The target was an intracellular sulfur oxidation protein of the DsrE/DsrF family, from Cyclobacteriaceae.

Target sequence: MKIIGSIFFLFICFKTSLFAQHIGLDPIVPGFGMVFQIPEATEVPDPDQEFKIIIDLVSAADNPLQVNRMVDNIARMLNLHGVGGVKKEQLNVKVAVHGGAIYSILNNAYYQKLYGVDNPNLSTYEALKQAGVEFSICGQSLIARGMEPSDMWQGAEMALSMLTTLTKYVPQGYMLMRF

Starting minibinder sequence: MSEREEFLESLPEDDREFLERLLDAYAEYRGAESIDDIFFPAEEVARLNEFYVEYFKENISGEDADEIFERLREKLAEYHFILLREADKEIDGY

Predicted structure:
């Protein structure tokens, strides 16, 4: 039982409540991608704008036992817009997963075969999907690695390739970001 | 020094010695002169992970075995990640 830790935490909270402090917020993706309010900011999102964003998600994790930093950053990006007053219905986000990021979207059975643990990214992917994010997996990346569609988290759709996903949506006004 | 060697050198001595013995045993099991002669795409990494489970059972026992197993598994997972990054360079042409 760690009651001592709880009491110590209370004292710290009382002391910091007397000063301006950074408020952690996650308004679009609750529980993931916490970001800070910046009350002084004047360069902020337009809260009435429609946003179309396609993410080229390619970066490998730093550590397979932790959430991939760039997967977490998708949640951060949504939450930053939310802090600026954008509602989740104004965010039209697509993510094309390929390259070194493929391992982040494996199902638990395959992740266990590689690392002996469940995939730590899946709860983040589920939360992002619940927030309206659409995921596609580059089929060329799977073939190159000897993987099958059934090895993947089933919340994503299988794409012919990441390249053709980009050329389909960028001309439709989706802003391209690379993670 | 290679990323694999740097990782192993960063470990506590007992962990490093265990993992080096494991990798030597795996190379012998695969009929290779050295672990460095084996290509490690995802399927081969999975095979090494499965080999670790059996190797551990044959070499470590006692009251602390479960704790030691999990600690070494976590270190091996980081090593597997390095192997996959190396394999990906060949797969992706980098």
């Amino acid at each position: 039982m760690k009651i001592i830790g709880s009491i110590f935490f209370l004292f710290i909270c009382f002391k910091t409540s007397l000063f301006a402090q950074h408020i952690g917020l996650d308004p679009i993706v609750p529980g993931f991608g916490m970001v800070f309010q910046i009350p002084e900011a004047t360069e902020v999102p337009d809260p009435d704008q429609e946003f179309k964003i396609i993410i080229d998600l390619v970066s490998a994790a730093d550590n397979p036992l932790q959430v991939n930093r760039m997967v977490d950053n998708i949640a951060r990006m949504l939450n930053l817009h939310g802090v600026g007053g954008v509602k989740k219905e104004q965010l039209n986000v697509k993510v094309a997963v390929h390259g070194g990021a493929i391992y982040s979207i494996l199902n638990n059975a395959y992740y266990q075969k590689l690392y002996g643990v469940d995939n730590p990214n899946l709860s983040t992917y589920e939360a992002l999907k619940q927030a309206g994010v659409e995921f596609s997996i580059c089929g060329q990346s799977l073939i190159a690695r000897g993987m099958e569609p059934s090895d993947m988290w089933q919340g994503a759709e299988m794409a012919l390739s990441m390249l053709t996903t980009l050329t389909k949506y960028v001309p439709q006004g989706y802003m391209l970001m690379r993670f | 020094m290679s990323e694999r060697e740097e990782f192993l050198e960063s470990l506590p001595e007992d962990d490093r010695e265990f993992l080096e013995r494991l990798l030597d045993a795996y190379a012998e099991y695969r009929g290779a002169e050295s672990i460095d002669d084996i290509f490690f795409p995802a399927e081969e990494v999975a095979r090494l992970n499965e080999f670790y489970v059996e190797y551990f059972k044959e070499n470590i026992s006692g009251e602390d075995a479960d704790e030691i197993f999990e600690r070494l598994r976590e270190k091996l997972a980081e090593y597997h990640f390095i192997l996959l990054r190396e394999a990906d360079k060949e797969i992706d042409g980098y």

All structures and binding effects described here were predicted by computation, and none was measured.

The first mutant combined A46G and A77L, and its predicted engagement with the target faded sharply. In the starting binder, Ala46 in helix 3 rested against target Lys113, and Ala77 in helix 4 against target Leu65 and Tyr115. The mutant could not be placed reliably on the target. Glycine may have loosened its helix, or leucine may have crowded a close fit. The starting sequence remained the working design.

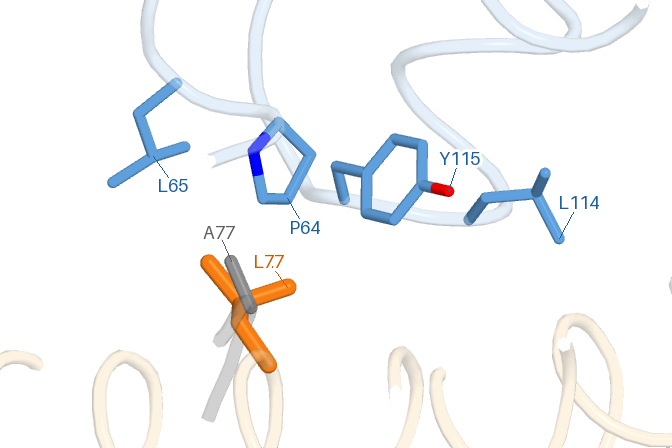
A77L beside target Pro64, Leu65, Leu114 and Tyr115, with the old side chain in gray, the new one in orange and target residues in blue. Throughout, dashed lines are the polar contacts of just the one model drawn; some don't hold up in repeat predictions, and the text doesn't count them.

For R73I with A77L, the predicted outcome was a large loss of affinity. Binder Arg73 had touched target Gly116 and hydrogen-bonded to its backbone, a bond that an isoleucine side chain cannot make. Again no dependable binding arrangement emerged. The shared A77L was the natural suspect, although neither mutant tested it alone.

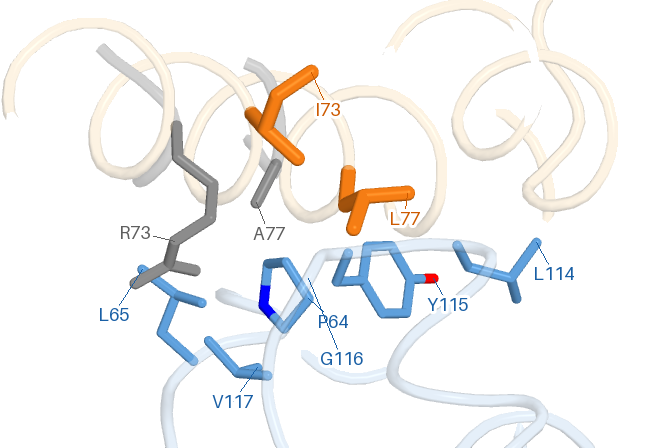
R73I and A77L, laid onto the earlier design's pose, near target Leu65, Tyr115 and Gly116.

Taken on its own, A42P appeared to favor binding in the predictions. Ala42, in binder helix 3, had touched only target Tyr110, whereas proline also reached Tyr103 and Arg145. Its compact ring probably offered more nonpolar surface to these side chains, and proline is often well tolerated near the start of a helix. A42P entered the working design.

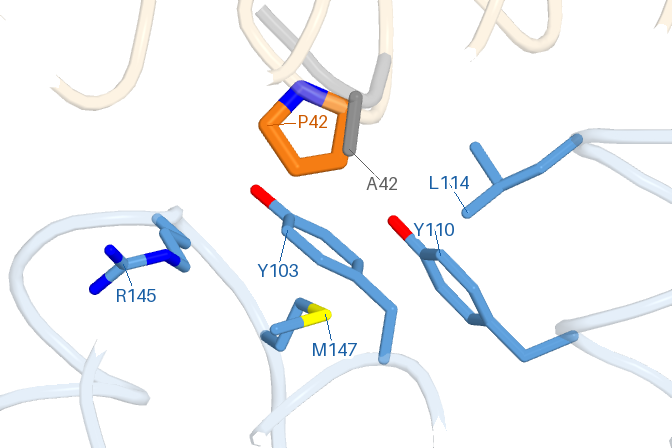
A42P among target Tyr103, Tyr110, Leu114, Arg145 and Met147.

With R73Y, computed binding deteriorated relative to the working design. Tyrosine lay against target Gly116, as arginine had, while binder Phe81 lost its contact with target Ala60. The rigid ring found no new partner and may have suited this stretch of target backbone less well than a flexible polar side chain. Arginine was kept.

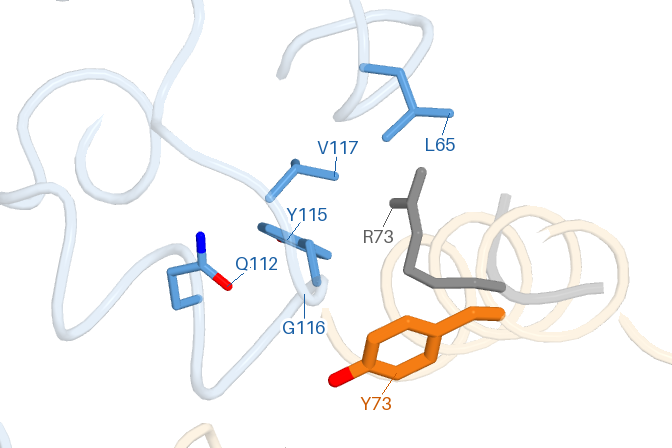
R73Y near target Tyr115, Gly116 and Val117.

Against a mutant carrying V45Y and F81E, the working design was predicted to be the better binder by far. Binder Val45 had contacted target Leu114, and binder Phe81 had covered target Ala60, Ala61, Pro64 and Tyr115. The mutant's position on the target was too uncertain to assign contacts. Excess bulk at 45 or a negative charge near the target loop's backbone oxygens could each have been responsible.

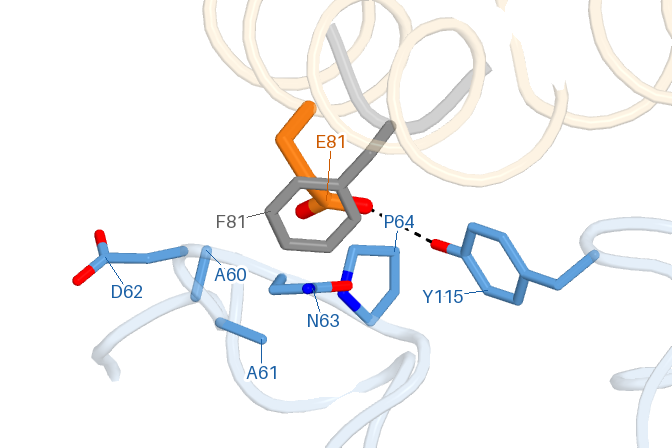
F81E beside the target loop from Ala60 to Pro64 and target Tyr115.

The L84R mutant's modelled engagement with the target fell steeply. Leu84, in binder helix 4, had sat against target Tyr103 and Tyr115. Arginine kept the Tyr103 contact and added a hydrogen bond to it, but left Tyr115, and binder Asn49 lost its bond to the backbone of target Gln112. The new bond apparently could not repay the cost of putting a charge between two aromatic rings, and leucine stayed.

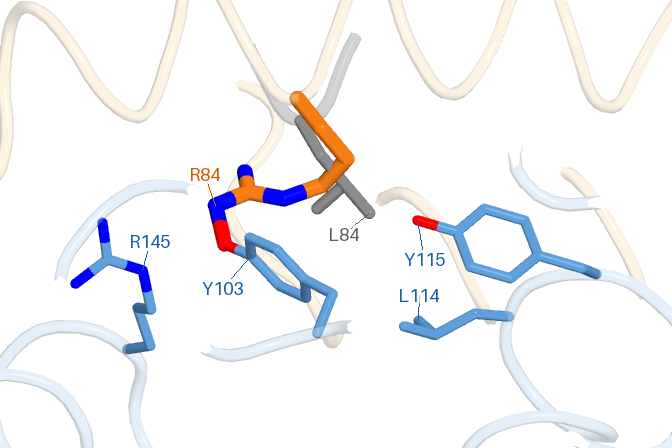
L84R among target Tyr103, Leu114, Tyr115 and Arg145.

For P42A with Y79F, the prediction was a loss of affinity. Returning binder position 42 to alanine gave up target Tyr103 and Arg145, leaving only Tyr110. Neither tyrosine nor phenylalanine at binder position 79 touched the target consistently. Given the earlier result for A42P alone, the reversal probably explained the loss, and the proline was retained.

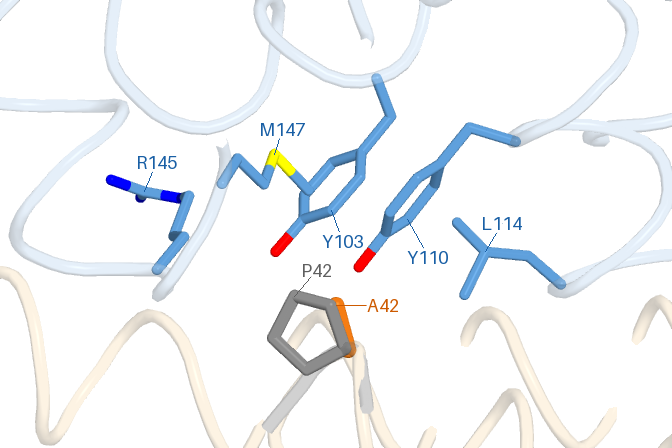
P42A near target Tyr103, Tyr110 and Arg145.

Taken together, A77T and L84V appeared to disfavor predicted binding strongly. Threonine kept alanine's contact with target Tyr115, bonded to its backbone and reached target Leu65, while valine still touched both of leucine's tyrosine partners. However, binder Arg73, Glu74 and Phe81 lost target Gly116, Leu65 and Ala60, respectively. Both new residues branch close to the backbone, which helices tolerate poorly, and may have unsettled helix 4. Neither was kept.

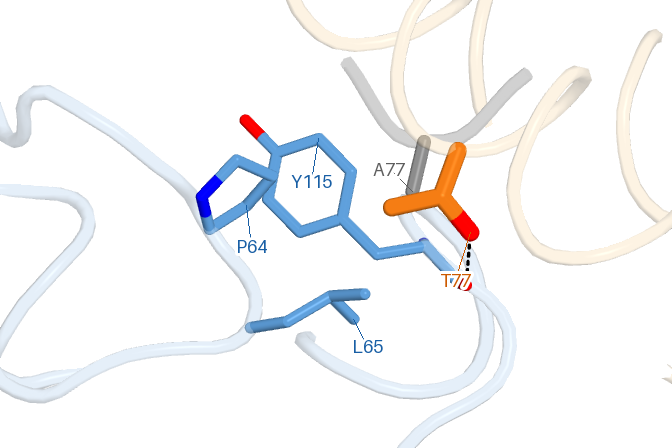
A77T beside target Pro64, Leu65 and Tyr115.

With E74I, computed binding persisted about unchanged relative to the working design. Isoleucine leaned on target Leu65 just as glutamate had, and binder Phe81 lost touch with target Ala60. A more hydrophobic partner for Leu65 brought no evident benefit, so glutamate stayed.

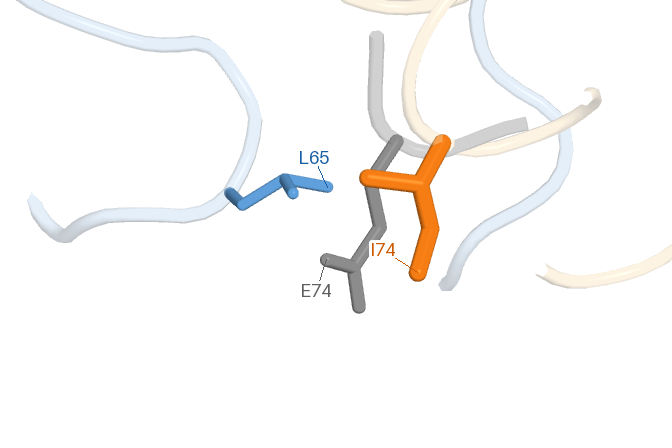
E74I next to target Leu65.

Had R73S and D88Y gone ahead, the result would have been a far weaker predicted binder than the working design. Binder Asp88 had touched and hydrogen-bonded to target Tyr103 and formed a salt bridge with target Arg145. Tyrosine instead lay against Arg145 and bonded to the backbone of target Ala144, while binder Ile91 lost both of those residues. Serine at 73 fell short of target Gly116. Losing the charge pair was a plausible cause, though the two mutations were not separated.

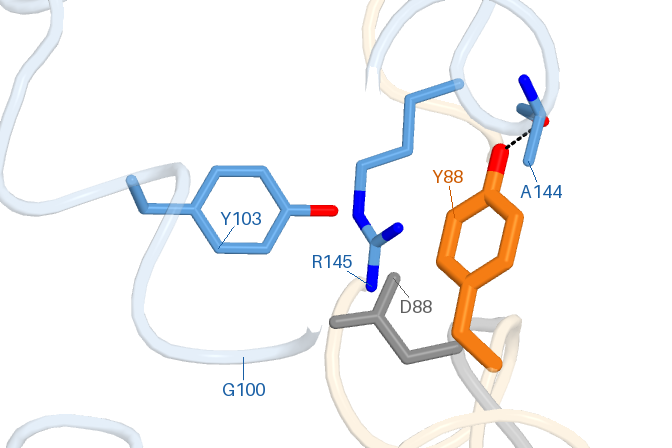
D88Y among target Gly100, Tyr103, Ala144 and Arg145.

The A46E mutant's engagement with the target was predicted to fade. Glutamate kept alanine's contact with target Lys113 and also touched and hydrogen-bonded to target Tyr110. Meanwhile, binder Pro42 exchanged Tyr110 for target Met147. The added contacts did not explain the loss, although partly burying a charge may have been costly. Alanine was kept.

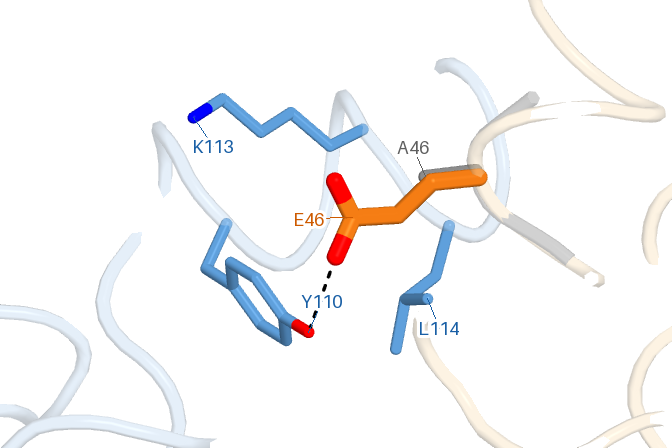
A46E beside target Tyr110, Lys113 and Leu114.

For R73Q with D92G, the predicted outcome was a gain of affinity. Glutamine preserved arginine's contact with target Gly116 and added a hydrogen bond to the backbone of target Tyr115. Glycine gave up the salt bridge between binder Asp92 and target Arg145, but the backbone of binder Tyr94 now bonded to that arginine, perhaps because the tail could bend more freely. Either mutation could have supplied the gain, and both joined A42P in the working design.

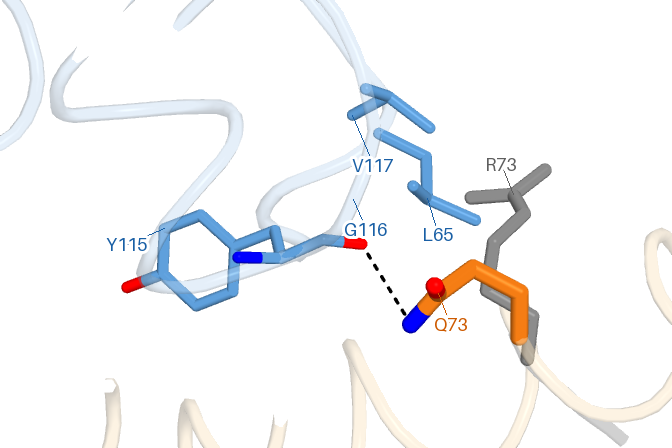
R73Q near target Leu65, Tyr115, Gly116 and Val117.

As a pair, V45A and L84F appeared to disfavor binding heavily in the predictions. Alanine only grazed target Leu114, which valine had rested against. Binder Leu84 had contacted target Tyr103, Leu114 and Tyr115, but phenylalanine kept only Tyr115. Binder Pro42 and Gln73 also lost interactions, although the tail gained backbone bonds. One side chain may have been too small for this hydrophobic patch and the other too large, and both were dropped.

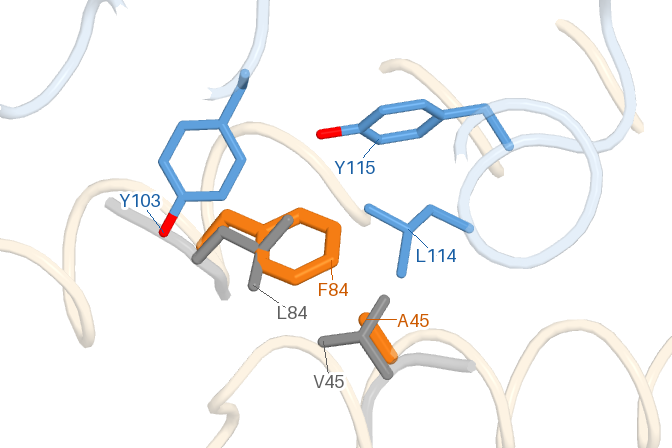
L84F and V45A around target Tyr103, Leu114 and Tyr115.

With E74Q, modelled binding stayed about level with that of the working design. Glutamine touched target Leu65 as glutamate had. Together with E74I, this suggested that the contact did not depend on a negative charge at binder position 74. The mutation was not carried forward.

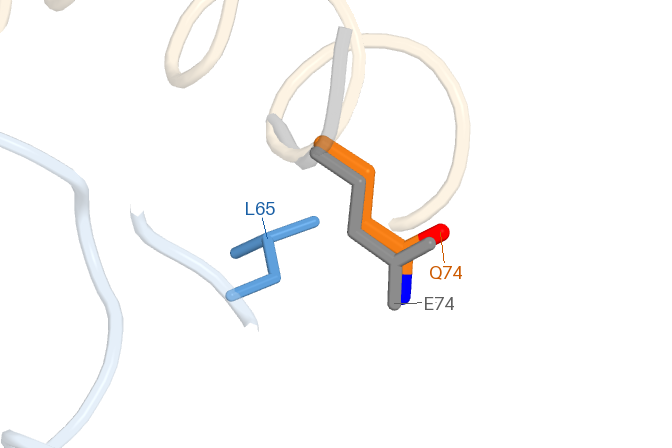
E74Q next to target Leu65.

A mutant carrying E78R and Y94F was expected to roughly match the working design as a binder. Binder Glu78 had hydrogen-bonded to target Asn63, whereas arginine merely brushed Asn63, Pro64 and Leu65. At binder position 94, phenylalanine kept the contact with target Gln140 and the bonds from its own backbone to target Ser141 and Arg145, but lost target Gly99 and Ala144. The lost interactions seemed dispensable, unless opposing effects cancelled. Neither mutation was adopted.

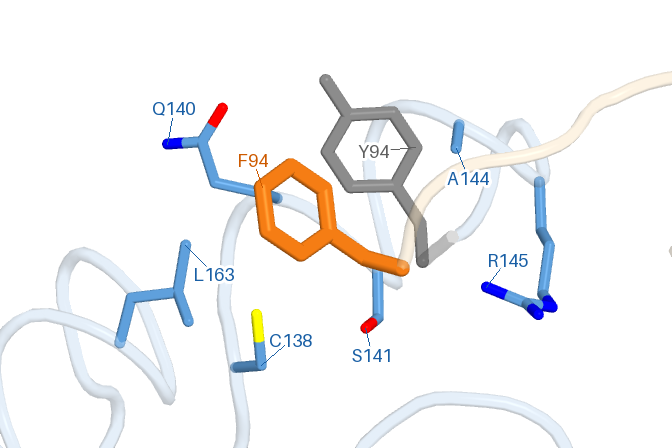
Y94F among target Gln140, Ser141, Ala144, Arg145 and Leu163.

The A77F mutant's predicted engagement with the target weakened greatly. Alanine had touched only target Tyr115, while phenylalanine spread across Leu114, Tyr115 and Gly116. In exchange, binder Gln73 lost both of its target interactions and binder Asn49 no longer rested on Leu114. The ring probably pushed its neighbors away from the target, consistent with the poor showing of every mutant that enlarged position 77. Alanine stayed.

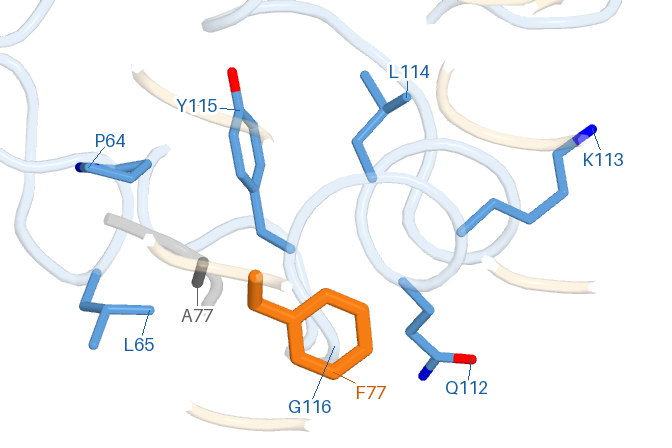
A77F beside target Leu65, Leu114, Tyr115 and Gly116.

For A46K with F81Y, the computed outcome was a loss of affinity. Lysine extended alanine's contact with target Lys113 to Tyr110 and Leu114, bringing two positive side chains together, and binder Pro42 lost Tyr110. Tyrosine at 81 bonded to the backbone of target Ala61 and gained Ala60, but gave up phenylalanine's contacts with target Asp62 and Tyr115. Charge repulsion or a shifted ring could have been the cause, and the pair was set aside.

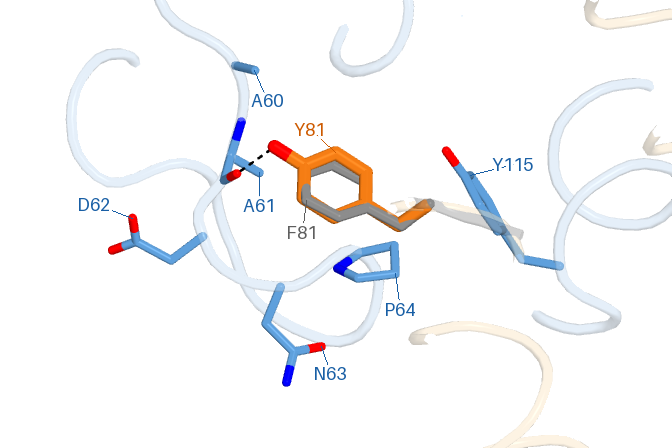
F81Y near target Ala60, Ala61, Asp62, Pro64 and Tyr115.

In combination, E74K and F81N appeared to favor predicted binding. Lysine kept glutamate's contact with target Leu65. Binder Phe81 had lain against target Ala61, Asp62, Pro64 and Tyr115, whereas asparagine stayed on Pro64 and hydrogen-bonded to the backbones of Ala61 and Asp62. Binder Arg85 also reached target Ala60, although binder Pro42, Asn49 and Glu78 each lost an interaction. A small neutral amide suits exposed loop backbone, and earlier mutations at 74 had mattered little, but a contribution from lysine could not be excluded. Both mutations were kept.

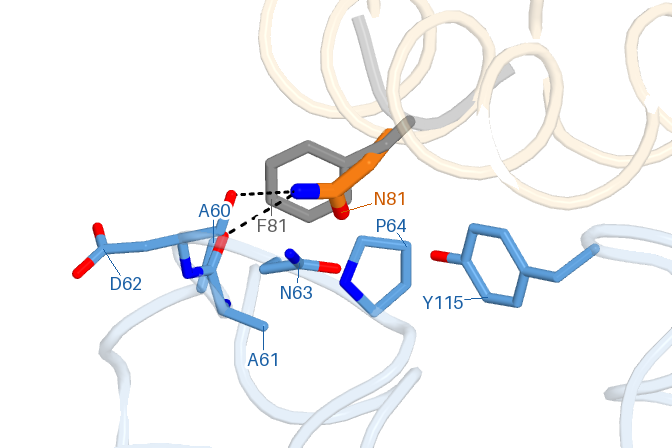
F81N beside the target loop from Ala60 to Pro64 and target Tyr115.

The best design overall carried A42P, R73Q, E74K, F81N and D92G. It was predicted to bind far better than the starting sequence, and its interface was modelled with confidence.

Final sequence: MSEREEFLESLPEDDREFLERLLDAYAEYRGAESIDDIFFPPEEVARLNEFYVEYFKENISGEDADEIFERLQKKLAEYHNILLREADKEIGGY

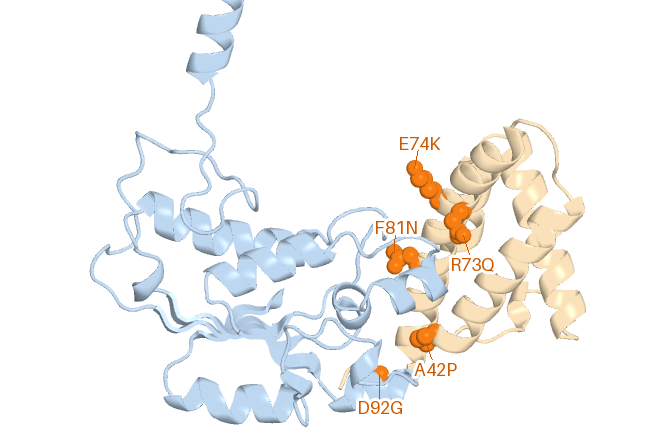
The whole final complex, with the target in pale blue, the binder in pale orange and the side chains that differ from the start as orange spheres.

The predictions favored a binder that met target Tyr103, Leu114 and Tyr115 with closely sized nonpolar side chains: proline at 42, valine at 45, alanine at 77 and leucine at 84. Alanine was also preferred at 46, opposite target Lys113. Around this core, binder Asp88 paired with target Tyr103 and Arg145, and binder His80, which was never varied, bonded to the backbone of target Leu114.

Where the target offered backbone groups, the favored designs had neutral amides at binder positions 73 and 81, and they had glycine at 92 in a tail whose backbone bonded to target Ser141 and Arg145. Each of these three arrived with a second mutation, so their individual worth remained uncertain. Binder position 74 accepted charged, polar and nonpolar residues. The predictions argued most directly against bulk at 77, arginine at 84, glutamate at 46 and tyrosine at 73, while paired mutations cautioned against resizing Val45 or Leu84, placing an acid at 81 or replacing Asp88.